# Mutations at the interface between an antibody Fv and an RNA methyltransferase

The target is an RNA methyltransferase from Nitrososphaerota, possibly a single domain of it, with the sequence: MRKFNLIVTTLRGQENLAAIELEDLLRSLGDESPQVSLTSVAGLITARTNLDPFEVINKVREIIKEEPWRIGNLMRLIPIEEVVESNLEEISQVVEKLSSKIPEDATFRITIEKRHTSLSSSEIIEMAAKKVNRKVNLKNPDWIILIEVVGAFTGISVIKPDQILSIAKLQKIR

The binder is an antibody Fv, which starts as: VH: QVQLVQSGAEVKKPGASVKVSCKAFGYTFTDYGIHWVRQAPGQGLEWVGWINAENGNTNYAQKFQGRVTMTRDTSISTAYMELSRLRSDDTAVYYCARSPVFLRAPEIWGQGTMVTVSS VL: DIQMTQSPSSVSASVGDRVTIACRASESIRFRLNWYQQRPGKAPQLLIYAVQLLQSGVPSRFSGSGSGTDFTLTINSLQPEDFATYYCQQFKGETDTFGGGTKLEIK

Predicted starting complex, target first:
């Protein structure tokens, strides 16, 4: 699995269509050589793009508003800032590094999605939260420390709550 | 019901042009693209080109660049393929076929139009 | 344009047999490959798209596999209506290409 800066979800069994669509989408946004990969996880693909993944999220949000038919097989787009091997020490080090994005007076929450791992969520949270000197708010955080475990590799981002794009939810808005 | 209906058979002399029409029924014409695919007698399928019915953008196989023009009239849900400077090896059945714009997989095919080029 | 090579050009088989048809692209096309069935005197019909996805109404005895440059169509337990010509088609980039076809004949 190559280092990625996007995680994209799709319906189980539709990964080939999702990969085609994501490659074409990233090219249309200006990436001439997007690297889209299938994973061992059903309904989950990854990409490495030379575009800023947060700008990709913004541009796709606008596409859904104006041309919703252009995107039929992608369900969520998740921006990833760092990829490390799936172990507590490397995850904690990246969380500490990225936590500087969180203003001193802002609140945060850790959100974990695990696939194909024996890592404990409570151990990840315990180790990572110790590295973040900010106030916790589980219900209404200003920032999310996102930890996406995908087998042997883990993607980590520090994001605003609206920076995970849920395409299905946006297509339901009138 | 969704279908594509093509114009009738044509007999042409070398050097002439032919224009084949493809009328769409039962769906929103501008939501899709139209492929043109030909098949010479006893031979395989050969992709000629594609047109986006919404905006009119086209892509042609390299072999046909400069001889083929694909157009559409959205007011009557009809696509056209015109092939010029005909020669005897252009004798074929010409099919139109619809695909989604985002996925070039021709899924609904017309009945075909025989074009015969002979002296 | 990307070249598509099908093999074999023809195959003889009996009802109930399992048949595999190969298609090779001149460069990687990843998942951008479709399969078509054409019965004598009829227009082609889409059978499989994006390598492995069955078109609506296509029986489950048809399956597709492969990636990159090498692809296969498999027909399990042939039926009388499966005797036809089969084509692969790539759609990478701006132009599409069909393979040369594989004629499946009754033995």

The site centres on a target helix carrying N16, L17, A19, I20 and the acidic E21, E23 and D24, with the strand residues V36 and L38 nearby. Most starting contacts come from the light chain. In CDR-L1, R30 and R32 form salt bridges to the helix, while F31 lies against both helix and strand. Light-chain F91 rests on target I20, and light-chain Y49 and L53 join heavy-chain L103 around target L17.

Residues are numbered sequentially along each chain, not by an antibody convention. Each step is compared with the baseline, the best design up to that point. Every binding outcome comes from scoring the interface of a predicted structure, so neither structures nor outcomes are measured.

## Step 1: light-chain F31L and R32P

With light-chain F31L and R32P together, the Fv is far less likely to bind, by the model. In the baseline, F31 contacts target N16, A19, I20 and L38, while R32 leans on target I20 and pairs with E23 and D24. The mutations remove an aromatic ring and a positive charge, and proline may also distort CDR-L1. The variant cannot be placed reliably on the target, and neither mutation can be singled out. Both are dropped.

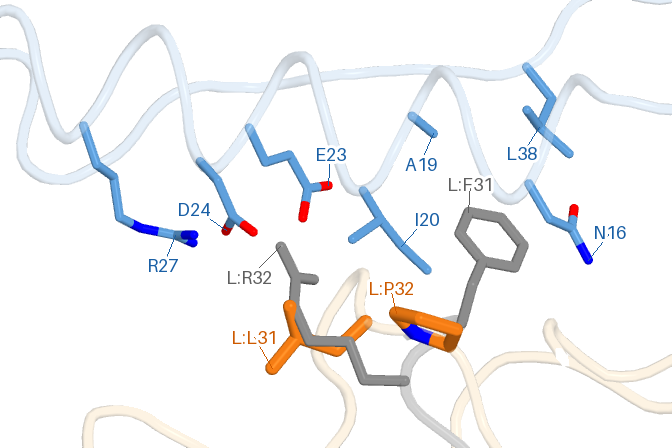
Light-chain F31L and R32P are overlaid on the baseline pose near target N16, I20, E23, D24 and L38, with old side chains gray, new ones orange and target residues blue. In every panel, a dashed line is a polar contact in that particular model; the text goes by what most predictions agree on, which may be fewer bonds.

## Step 2: light-chain R30K and Y49W

Light-chain R30K and Y49W send computed binding sharply down. The original arginine forms a salt bridge with target E23 and a hydrogen bond to the V36 backbone, and the framework tyrosine lies against target L17. Lysine keeps the charge with fewer hydrogen-bonding options, whereas tryptophan needs more room than tyrosine. With no dependable structure for the pair, the cause remains open, and the baseline stands.

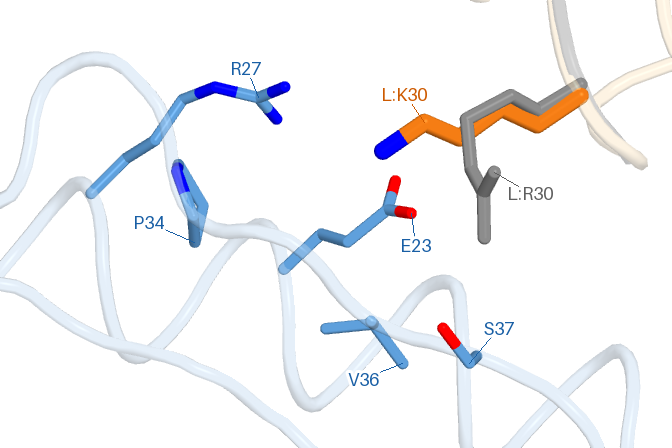
Light-chain R30K is superimposed on the baseline pose beside target E23, R27 and V36.

## Step 3: light-chain R32S

Light-chain R32S alone is predicted to be severely damaging. No reliable pose emerges, but serine is uncharged and too short to replace the arginine's salt bridges to target E23 and D24 or its contact with I20. These interactions apparently outweigh any repulsion from nearby target R27, and the arginine stays.

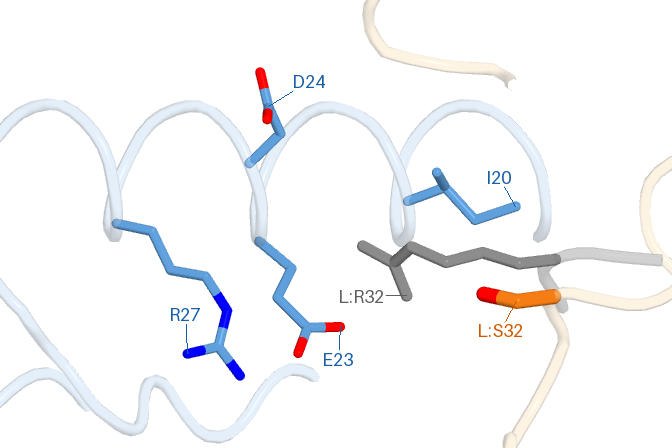
Light-chain R32S is shown with target I20, E23, D24 and R27.

## Step 4: light-chain Y49A

The light-chain Y49A variant is predicted to bind much more weakly. Alanine removes the ring that meets target L17, and the placement of the Fv becomes uncertain. So large a loss suggests that this framework tyrosine may also support the neighbouring loops. It is retained.

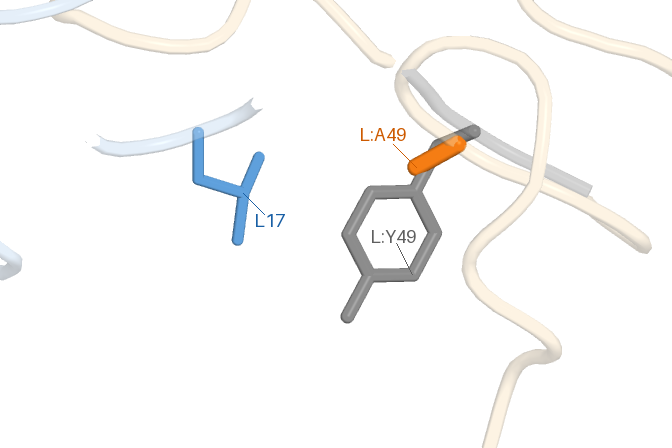
Light-chain Y49A appears beside target L17.

## Step 5: light-chain F31Q

Computed binding falls steeply with light-chain F31Q, which is not kept. The variant has no trustworthy pose, so the explanation rests on the old contacts. A flexible, polar amide is probably a poor substitute for a broad ring on the largely nonpolar patch around target A19, I20 and L38.

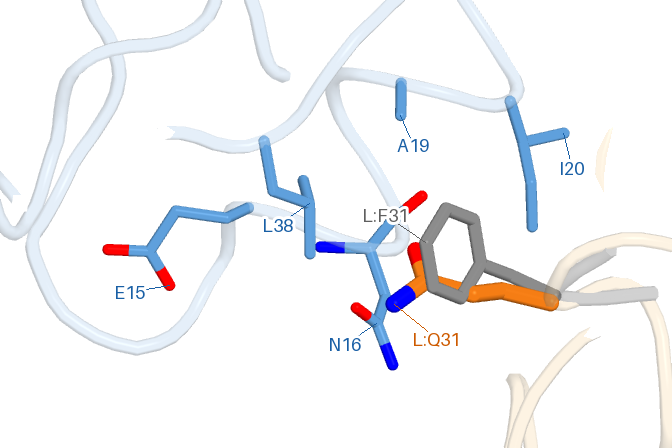
Light-chain F31Q is laid over the baseline pose among target N16, A19, I20 and L38.

## Step 6: heavy-chain D31H

Heavy-chain D31H makes the Fv far more likely to bind, by the model. The CDR-H1 aspartate has no consistent partner, whereas histidine reaches W69 in another helical stretch of the target. Exchanging a carboxylate for a ring plausibly suits the tryptophan's flat surface.

Other contacts shift too. Heavy-chain F102 now meets target E21 and G72, heavy-chain E54 approaches the similarly charged target E67, and light-chain Y49 leaves target L17. This variant becomes the baseline.

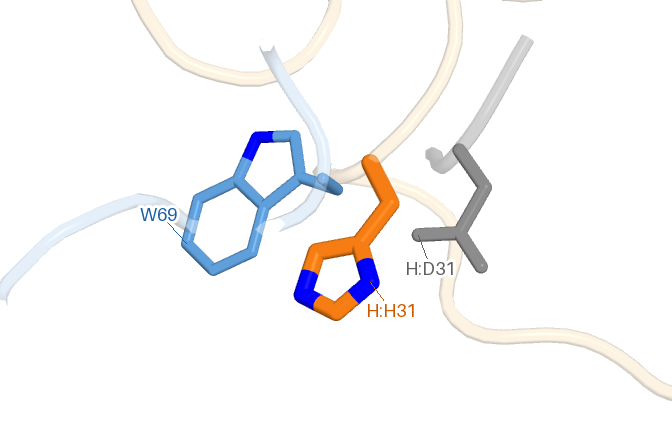
Heavy-chain D31H is shown next to target W69.

## Step 7: heavy-chain H31M

With heavy-chain H31M, computed binding goes down. Methionine does not maintain the contact with target W69, and heavy-chain F102 loses target G72. A flexible chain may fit this spot less well than a rigid ring, and histidine remains.

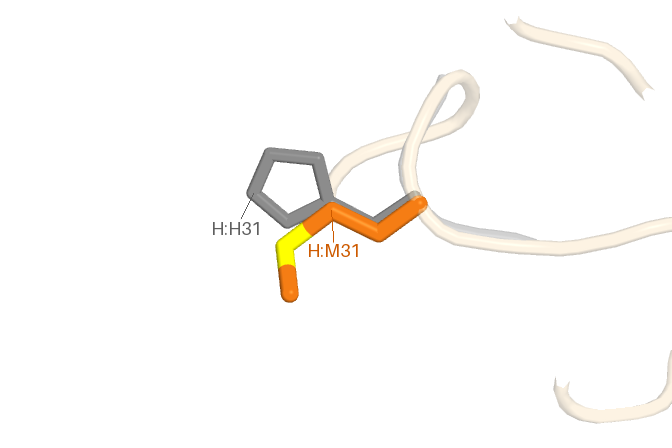
Heavy-chain H31M is shown with the baseline laid onto the new pose and no target residue near enough to draw.

## Step 8: heavy-chain F102W and light-chain F91H

Heavy-chain F102W with light-chain F91H is predicted to be tolerated, leaving binding about level. The larger CDR-H3 ring keeps target E21 and G72 and adds L17, R70 and N73, while the CDR-L3 histidine still rests on target I20. Heavy-chain L103 also gains target I20, and light-chain Y49 and A50 gain target L17. The wider contact brings no computed benefit, for reasons the structure does not reveal, and the baseline is unchanged.

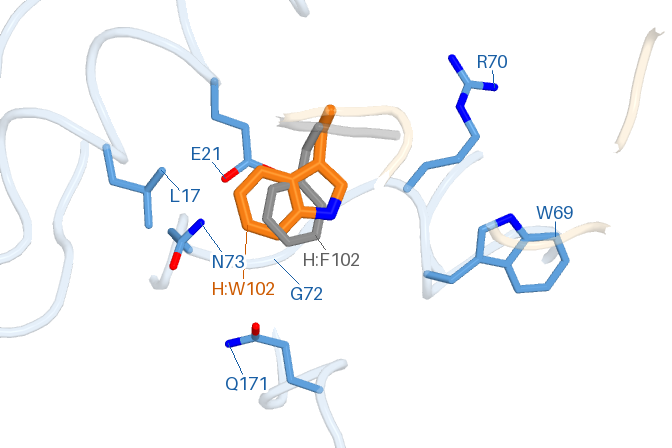
Heavy-chain F102W is drawn among target L17, E21, R70, G72 and N73.

## Step 9: heavy-chain H31V and light-chain F91L

Combining heavy-chain H31V with light-chain F91L is predicted to be very damaging. Valine still touches target W69, but leucine loses the phenylalanine's hold on target I20. New contacts from heavy-chain L103 to target I20 and light-chain Y49 to target L17 do not compensate. Both mutations replace a ring with a branched aliphatic group, so either could contribute. Neither is carried forward.

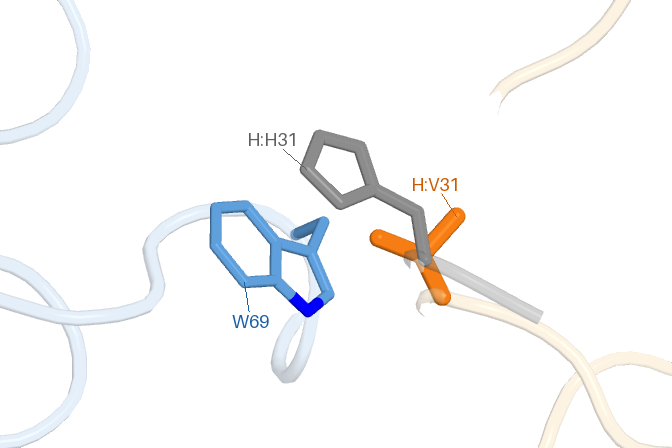
Heavy-chain H31V appears with target W69.

## Step 10: heavy-chain F102L and light-chain F91I

An Fv carrying heavy-chain F102L and light-chain F91I is predicted to bind more weakly. Leucine keeps target E21 and trades G72 for D24 and R70, while isoleucine finds no lasting contact. Heavy-chain L103 and light-chain Y49 make the same gains as in step 9. The two steps hint that light-chain position 91 needs a ring to reach target I20, although neither isolates it. The baseline holds.

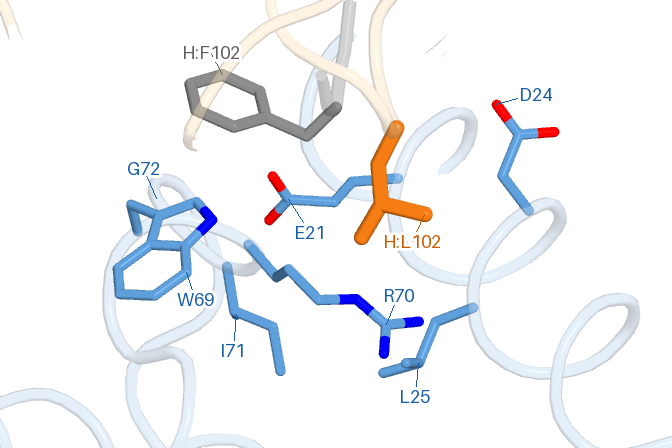
Heavy-chain F102L is shown near target E21, D24, R70 and G72.

## Step 11: light-chain R30K

On its own, light-chain R30K leaves computed binding essentially unchanged. Lysine preserves the salt bridge to target E23 but not the hydrogen bond to V36, and the backbone of light-chain A50 loses its bond to target N16. Charge therefore seems to be the main requirement. This also points to light-chain Y49W as the likelier problem in step 2, though the baseline has since changed. Arginine is kept.

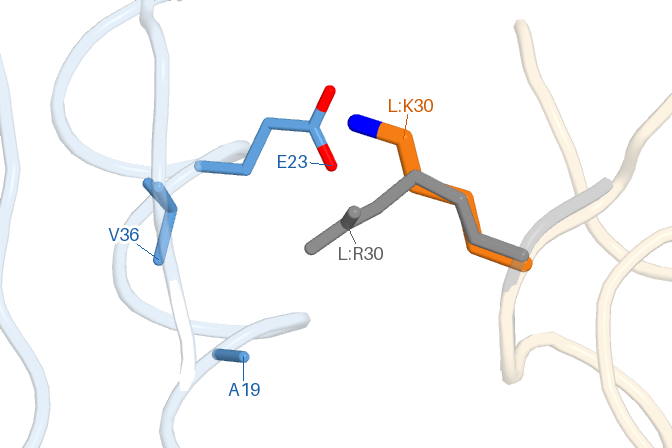
Light-chain R30K is drawn with target A19, E23 and V36.

## Step 12: heavy-chain F102S and light-chain L53H

Computed binding goes up with heavy-chain F102S and light-chain L53H. Serine gives up the ring's contacts with target E21 and G72 and forms a hydrogen bond to D24. In CDR-L2, where leucine only grazes target G13, Q14 and L17, histidine settles against L17, and light-chain Y49 returns to that residue too. The gain could reflect a hydroxyl that suits the acidic surface, better coverage of target L17, or both. The pair enters the baseline.

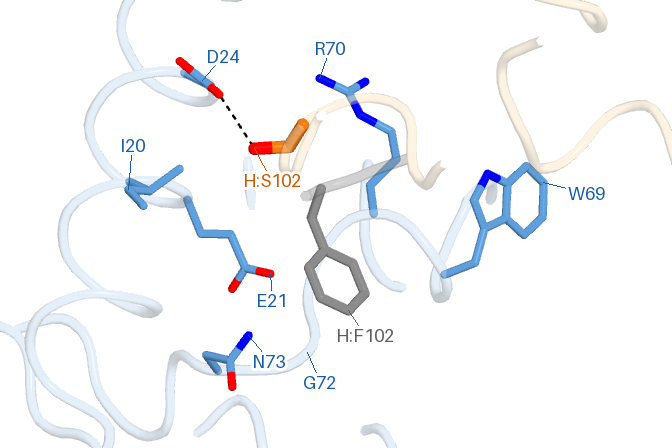
Heavy-chain F102S appears among target I20, E21, D24, R70 and G72.

## Step 13: light-chain F31V

Light-chain F31V leaves the design much less likely to bind, by the model. In the current baseline, phenylalanine spans target N16 and L38, whereas valine touches N16 and I20 and misses the strand. Taken with the glutamine result, this suggests that the position needs both reach and a nonpolar surface. Phenylalanine stays.

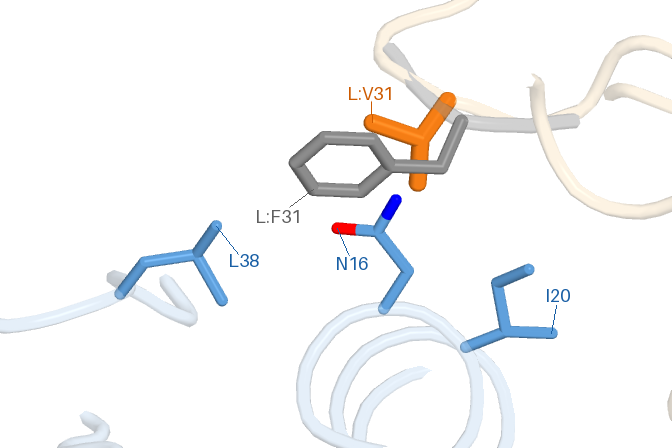
Light-chain F31V is shown beside target N16, I20 and L38.

## Step 14: heavy-chain H31M

Repeated on the newer baseline, heavy-chain H31M is again predicted to be damaging and is set aside. This time methionine does contact target W69, as histidine does, so a lost contact cannot explain the result. The preference more likely reflects histidine's flat shape or its polarity.

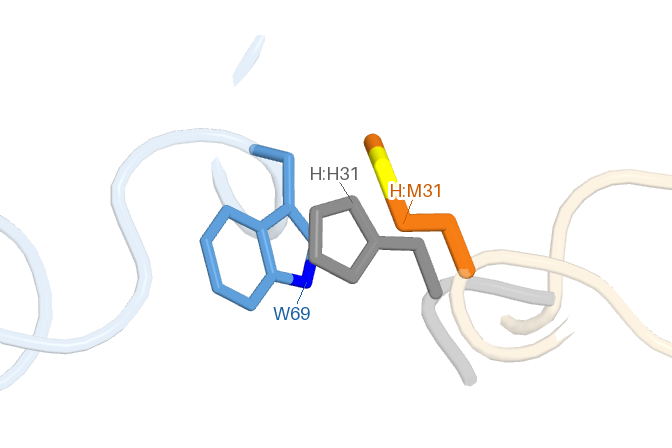
Heavy-chain H31M is drawn alongside target W69.

## Step 15: heavy-chain E54Y

Heavy-chain E54Y is predicted to be advantageous and is adopted. The CDR-H2 glutamate sits close to the negative charge of target E67, whereas tyrosine lies against both E67 and W69. The mutation probably relieves repulsion while adding aromatic packing. Meanwhile, heavy-chain S102 loses its hydrogen bond to target D24 and engages target E21.

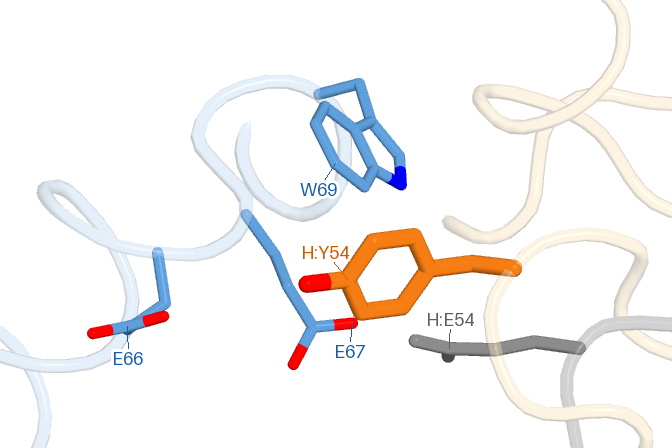
Heavy-chain E54Y is shown with target E66, E67 and W69.

## The resulting design

The best design of the series carries heavy-chain D31H, E54Y and F102S with light-chain L53H, and it is predicted to bind far more tightly than the starting Fv.

Its sequence is: VH: QVQLVQSGAEVKKPGASVKVSCKAFGYTFTHYGIHWVRQAPGQGLEWVGWINAYNGNTNYAQKFQGRVTMTRDTSISTAYMELSRLRSDDTAVYYCARSPVSLRAPEIWGQGTMVTVSS VL: DIQMTQSPSSVSASVGDRVTIACRASESIRFRLNWYQQRPGKAPQLLIYAVQHLQSGVPSRFSGSGSGTDFTLTINSLQPEDFATYYCQQFKGETDTFGGGTKLEIK

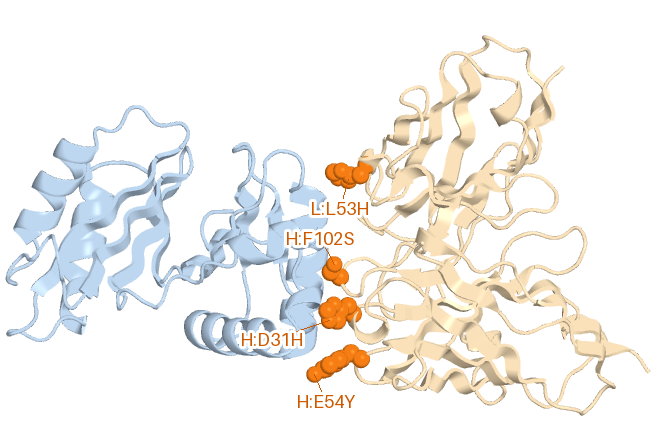
The whole final complex shows the target in pale blue and the binder in pale orange, with side chains that differ from the start as orange spheres.

## What the target wants from a binder

The predictions favor a CDR-L1 that combines positive charge with a large hydrophobic ring. Light-chain R32 pairs with target E23 and D24, light-chain position 30 accepts arginine or lysine, and light-chain F31 bridges the helix and target L38. Around target L17, they favor tyrosine at light-chain position 49, accompanied by heavy-chain L103, which is never varied. A ring at light-chain position 91 appears to suit target I20, on the evidence of paired mutations only.

Near target W69 and E67, the favored heavy-chain residues are histidine at position 31 and tyrosine at 54. Heavy-chain S102 and light-chain H53, which in the final design hydrogen-bond to target E21 and N16 respectively, are supported only as a pair.

The predictions argue against acidic residues at heavy-chain positions 31 and 54, methionine in place of heavy-chain H31, and stripping light-chain F31, R32 or Y49 of its ring or charge. They reward side chains whose shape and charge match the local surface more than those that simply touch more of it.